The site on this bacterial L,D-transpeptidase catalytic domain-containing protein posed a mixed chemical problem. Much of it was loop, rich in small residues that offered exposed backbone and little side chain to grip, with hydrophobic and charged groups close by. The binder was a nanobody of 124 residues. All structures and outcomes here came from computational prediction of the interface, and none was measured.

Target sequence: MNLGRKGLGWGRGLHGLALGAGPVKREGDGRAPAGIFAVGPGFAEDPAGVGAAHIPVRLVDGGLVCVDDLASAHYNELLEKSGETDWKSAETMLRPDGQYRMGAFVQHNVSPKAPGGGSCIFLHIWAGKGMGTAGCTSMAPENLLAVLRWLDAGKRPVLVQLTRRDYARLRSAWRLPELRQ

Starting nanobody: QVKLEESGGGLVQAGGSLRLSCAASERSLRRYYVAWFRQAPGAEREFVAVISLSFGSTYYADSVKGRFTISRDNAKVTVYLQMNNLKREDTAVYFCAVAKEWYRITTTESYKYWGQGTQVTVSS

Predicted starting complex, target first:
Amino acid sequence: MNLGRKGLGWGRGLHGLALGAGPVKREGDGRAPAGIFAVGPGFAEDPAGVGAAHIPVRLVDGGLVCVDDLASAHYNELLEKSGETDWKSAETMLRPDGQYRMGAFVQHNVSPKAPGGGSCIFLHIWAGKGMGTAGCTSMAPENLLAVLRWLDAGKRPVLVQLTRRDYARLRSAWRLPELRQ
Amino acid sequence: QVKLEESGGGLVQAGGSLRLSCAASERSLRRYYVAWFRQAPGAEREFVAVISLSFGSTYYADSVKGRFTISRDNAKVTVYLQMNNLKREDTAVYFCAVAKEWYRITTTESYKYWGQGTQVTVSS
């Protein structure tokens, strides 16, 4: 599993604002978001390949984009492009390199949105083992498929992304499970 | 609105075969998912199989794997269910249905448009 090439930065998720020391995630900083985040929707070039998915899985075709323009009303939204748009930049989800062949949206900075706080953060297929990301979390295709099949929107699945030190410090306050040895 | 029309139902002996068709009224369905469900007397509708119209991938209920094949006609918006080695417990009204989203594809709530159904009766 690969994280942002510059490590973690405090994200905007389900956790409170009482954060520890360390950088706060910003747009383009090369950091994956630290904290607790809802996960979903999923996305795939072939959603049926996920099996009987228990989260919505969006079809990745030429029209699916994630808007990363701070000036757009759709900033940090995964949507099907249609008609007029109000953004000057968006990430096209259909990639030639196949890294978005399947994945899931990590709900960093979604409600409420902070302009410049970071956008379009996914779980996706890695470029290769040990290759850091621009801010997403990436993994081998078989591991990601297992995650997608496990996710269940009715059970409010979350991603917890923390250093071991921050996990230990926040475990009680955030009611996190004990880590196994 | 999507209109779905099933055909190909009928009476067949156990061990026999039958092919159901589901014709859709709208070509924009190429991005959607078409499933077959069935309903035996006094029972709830049961998922049978689903196919992605855009990619052709399929998913089957365990009870029909290896006996039933769902397929599509690329030239028409038509989906087929080939049913082989039919058993008495396959007797039901078969419905085709359309979902716009790949989510909980084995539940009836995920399907917005439904056909009227076609009767399949398997005699011993």

Numbering is sequential along each chain, with no antibody scheme, and every mutation was in the binder. At the start, its CDR3 lay along target residues 47 to 57, CDR2 met target D46, G51 and A52, and R31 of CDR1 formed salt bridges with target D61 and E80.

Carrying S54I+Y59L+W102K, the binder was predicted to be greatly impaired relative to the starting design. It could no longer be placed reliably on the target. W102 had packed against target P47, A48, G51 and V57, hydrogen bonded to the backbone of P47 and G51, and paired its own backbone with that of V57. A flexible, charged lysine seemed a poor substitute for that broad ring. However, Y59 had covered target G51 and A52 and S54 had grazed target L59, so the blame could not be divided.

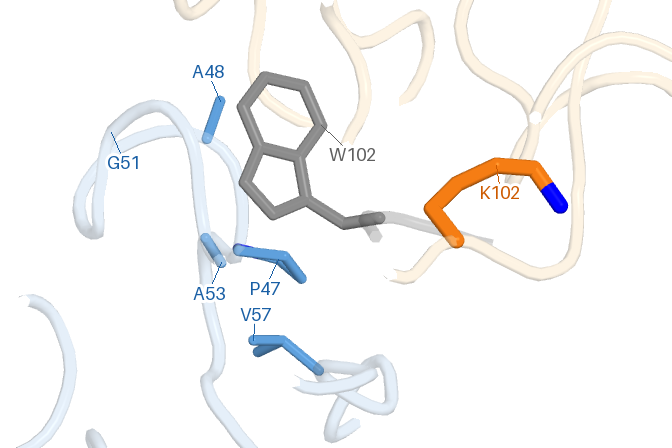
W102K overlaid on the earlier pose near target P47, A48, G51 and V57, with the old side chain gray, the new one orange and target residues blue. These views use one predicted model apiece and draw its polar contacts as dashes; the discussion ignores those that don't recur across predictions.

Modelling placed F55V far above the starting design, and it became the best design so far. This CDR2 position rested against target D46 both before and after, so the contacts did not explain the gain. A compact valine may have fitted beside the aspartate more easily than a bulky ring.

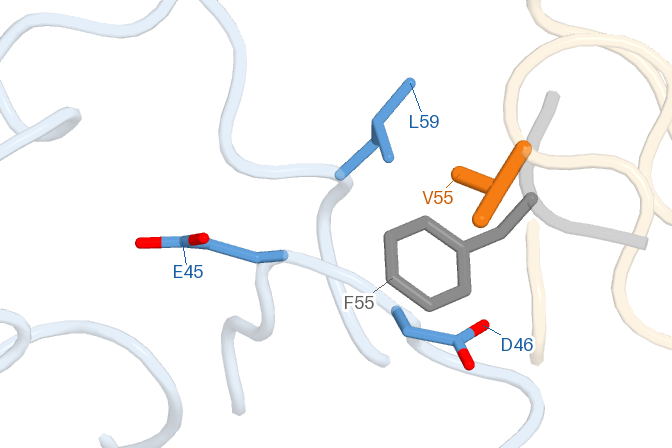
F55V beside target E45, D46 and L59.

For T58Y+Y59N+R104M, the computed verdict was a much poorer binder. No dependable pose emerged. R104 in CDR3 had made a backbone hydrogen bond with target A53, leaned on target H54 and formed a salt bridge with target D152, which methionine could not do. Asparagine also removed the Y59 ring from target G51 and A52, while T58 had lacked a steady contact. Any of the three could have contributed.

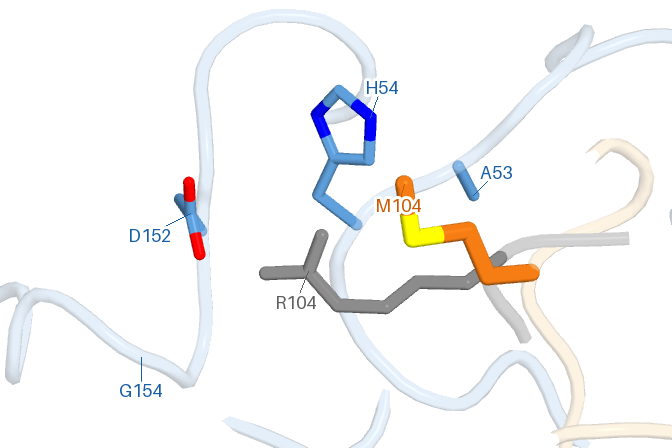
R104M overlaid on the earlier pose near target A53, H54 and D152.

R30S+S54A+I105P was a predicted improvement and was carried forward. In CDR3, I105 had lost its steady contact with target A52 in the F55V model, and proline now packed there. Its ring may also have stiffened the loop. Position 30 stayed out of contact and position 54 still only brushed target L59, but proline's share of the gain was not isolated.

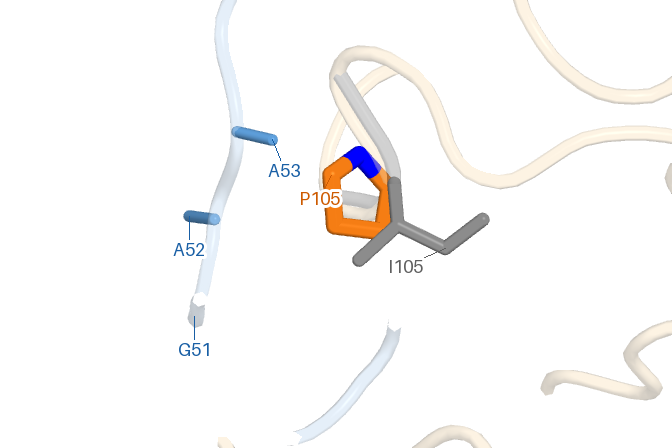
I105P beside target G51, A52 and A53.

Y103W was expected to impair binding severely. The CDR3 tyrosine had lain against target H54, I55, P56 and A153. Tryptophan kept the first three and added a hydrogen bond to the backbone of H54, but lost A153. The larger ring perhaps fitted this surface less well, and the extra hydrogen bond did not compensate.

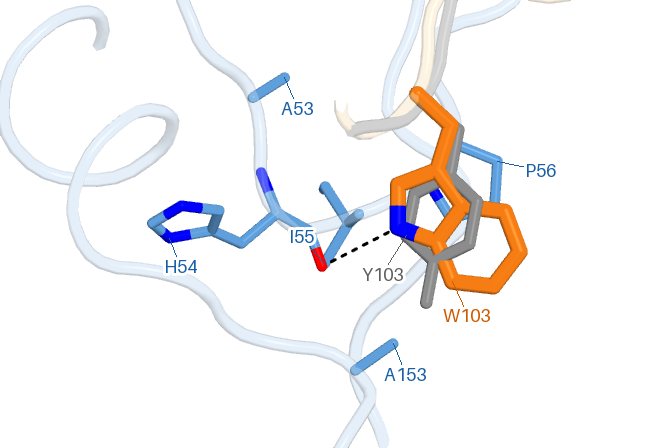
Y103W among target H54, I55, P56 and A153.

In the prediction, V55G+T106D+K112D left the binder holding the target less tightly. Glycine gave up valine's packing on target D46, and CDR3 positions 106 and 112 made no steady contact before or after. Elsewhere, E101 settled against target P56 and Y103 parted from target A153. The lost valine contact was a plausible cause, though the two aspartates could not be excluded.

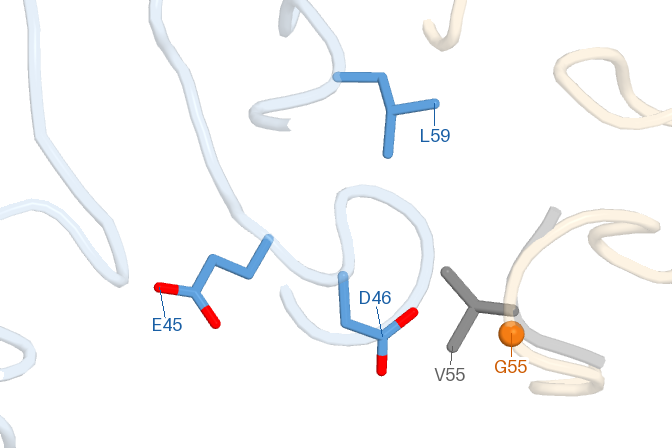
V55G near target E45, D46 and L59.

With T106E, computed binding was essentially unchanged, and the mutation was not kept. Threonine had made no steady contact and glutamate merely skimmed target A52, suggesting that this peripheral position could take a negative charge without benefiting from it.

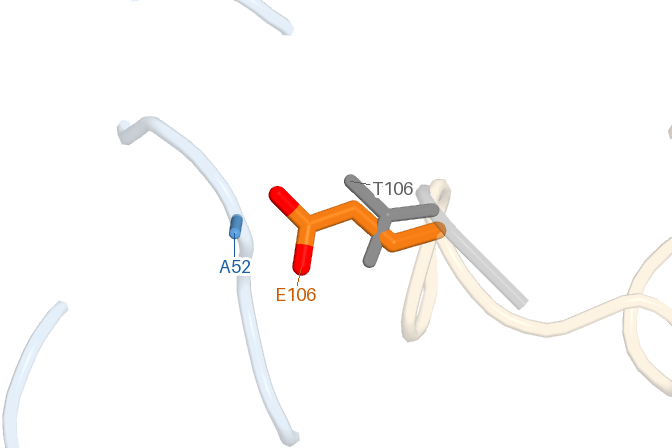
T106E near target A52.

Y33H+A54V+Y103A fell far below the best design so far in predicted binding. The complex had no trustworthy arrangement. Alanine removed the ring that had spanned target H54, I55, P56 and A153, and histidine replaced the CDR1 tyrosine resting on target P47. Valine added bulk where A54 had just reached target L59. Loss of aromatic packing was a likely cause, without any one mutation being singled out.

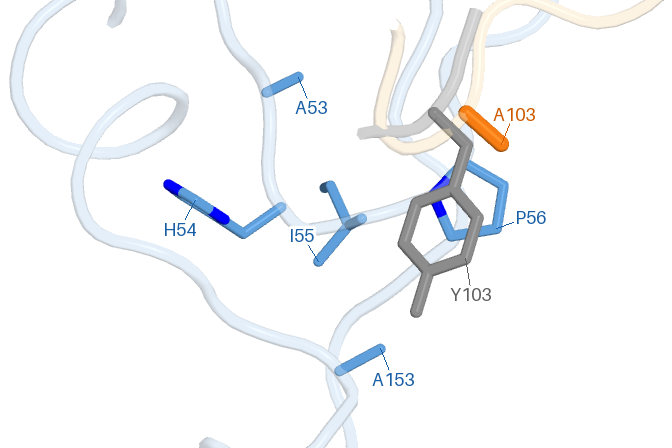
Y103A beside target H54, I55, P56 and A153.

The prediction for S57A+E101W+W102V was a far weaker binder. Its position on the target was uncertain. Alanine lacked the hydroxyl with which S57 had hydrogen bonded to target D46, and valine was too short to cover the surface under W102. A tryptophan one position earlier, where E101 had lightly touched target P56, did not rescue the combination.

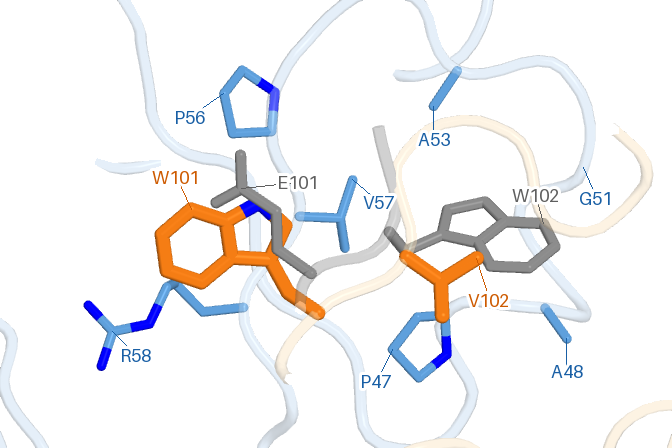
W102V and E101W near target P47, A48, G51, P56, V57 and R58.

Y33S+A54F+W102M was a large setback in the modelling. Again no convincing pose was found. Both Y33 and W102 had packed on target P47, and aromatic faces generally suit a proline ring. This variant removed both while putting a bulky phenylalanine at position 54, near target L59. Methionine preserved hydrophobicity at 102, but offered neither a flat face nor a side-chain hydrogen bond donor.

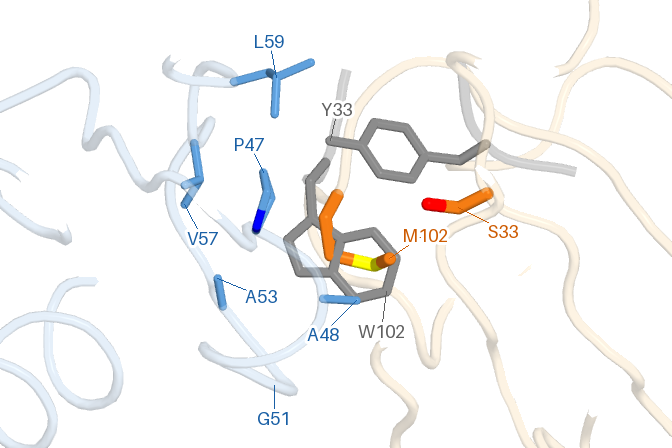
W102M and Y33S near target P47, A48, G51, V57 and L59.

V55L+S57D+Y59R was computed to weaken binding greatly. D57 set a negative charge beside target D46, where serine had made a hydrogen bond, and repulsion probably followed. L55 only grazed target E45, D46, P47 and L59, and R59 only grazed target G51 and A52, replacing firmer packing in both places. W102 lost its packing on target G51 and V57, and R31 slipped off target L59. New contacts, R31 and K100 with target E80 and E101 with target P56, did not make up the difference.

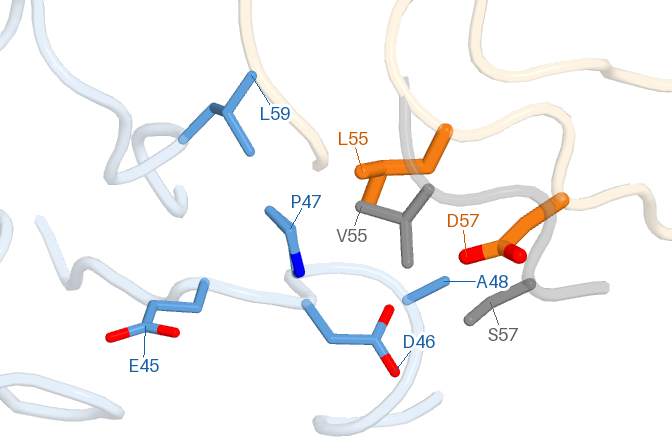
V55L and S57D near target E45, D46, P47 and L59.

T107D left the binder with about the same predicted hold on the target and was not adopted. Neither residue at this CDR3 position engaged the target steadily, so the added charge apparently had little to act on.

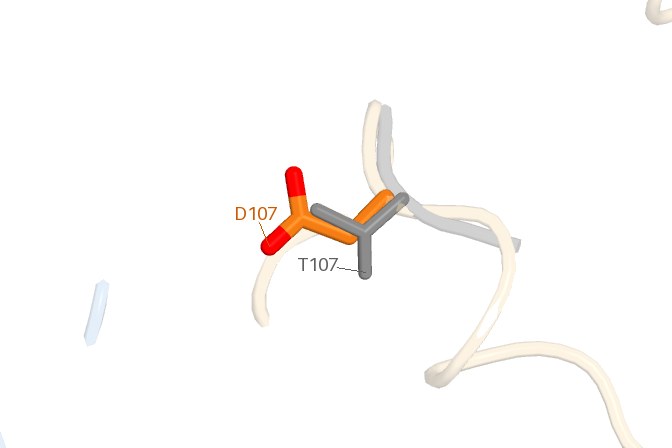
T107D, with no target residue close enough to be drawn.

Carrying R104F, the binder was predicted to be far worse than the best design so far. This mutation alone left the pose unresolved. Arginine had provided the salt bridge to target D152, packing on target H54 and a backbone hydrogen bond to target A53. Phenylalanine could in principle keep the backbone bond, so the cause presumably lay in the lost charge or in a rigid ring replacing a long, flexible chain.

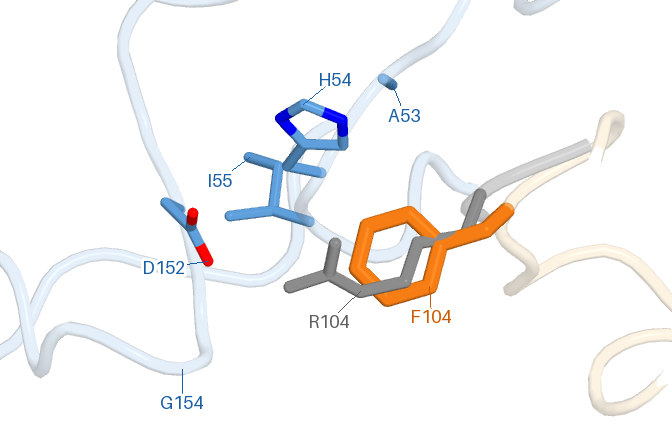
R104F overlaid on the earlier pose near target A53, H54, I55 and D152.

Modelling placed T58A+A99M+K112E above the best design so far, which it replaced. None of these positions, one in CDR2 and two in CDR3, had a steady target contact before or after. E101 nevertheless gained a salt bridge with target R58, while Y103 lost target A153 and R104 lost its bridge to target D152. The effect was probably indirect, perhaps a shift in CDR3, and could not be assigned to one mutation. It also suggested that arginine's value at 104 went beyond that salt bridge.

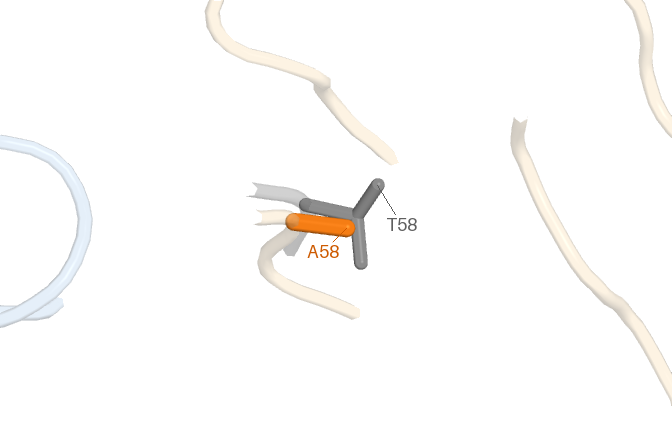
T58A, with no target residue close enough to be drawn.

For E101R+R104S+P105A, the computed verdict was a greatly impaired binder. No binding mode could be assigned with confidence. E101 had packed on target P56 and paired with target R58, where arginine would bring like charges together. Serine and alanine also shortened the side chains that had rested on target H54 and A52, although the separate costs remained unknown.

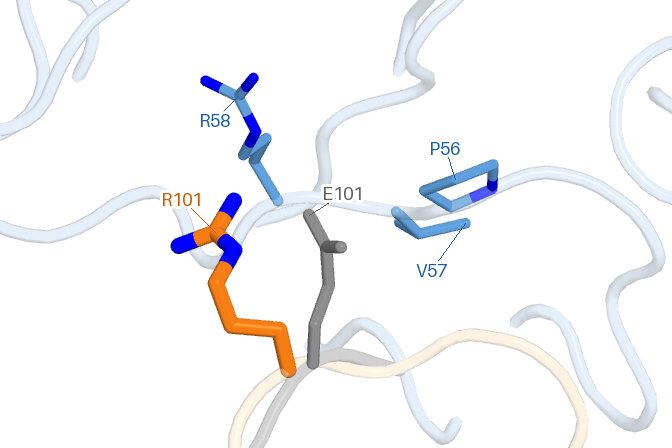
E101R overlaid on the earlier pose near target P56, V57 and R58.

The best design overall carried R30S+S54A+F55V+T58A+A99M+I105P+K112E. Its modelled interface was confident, and it was predicted to bind far better than the start.

Final nanobody: QVKLEESGGGLVQAGGSLRLSCAASERSLSRYYVAWFRQAPGAEREFVAVISLAVGSAYYADSVKGRFTISRDNAKVTVYLQMNNLKREDTAVYFCAVMKEWYRPTTTESYEYWGQGTQVTVSS

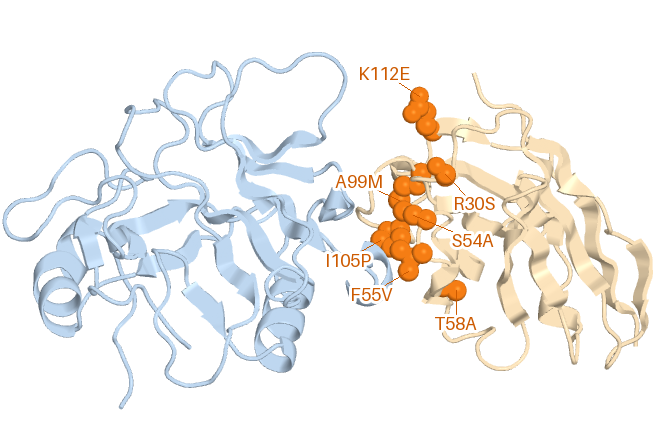
The final complex, with the target pale blue, the binder pale orange and side chains that differ from the start as orange spheres.

The predictions favored a binder centered on CDR3, with W102 spread over target P47, A48, G51 and V57 and backbone hydrogen bonds to target A53 and V57. Beside it, they favored tyrosine at 103 on target H54, I55 and P56, and arginine at 104 against target H54. Near target D46, they favored compact valine at 55 and a neutral hydrogen bond donor at 57. The best model also had Y33 on target P47, Y59 and P105 on target A52, and complementary charges, with R31 meeting target D61 and E80 and E101 meeting target R58.

The clearest things to avoid were tryptophan at 103 and phenylalanine at 104, each costly alone. Replacing W102, stripping the interface tyrosines and placing like charges by target D46 or R58 also went with much weaker predicted binding, though only in combinations. Acidic residues at 106 or 107, tried singly, made little predicted difference.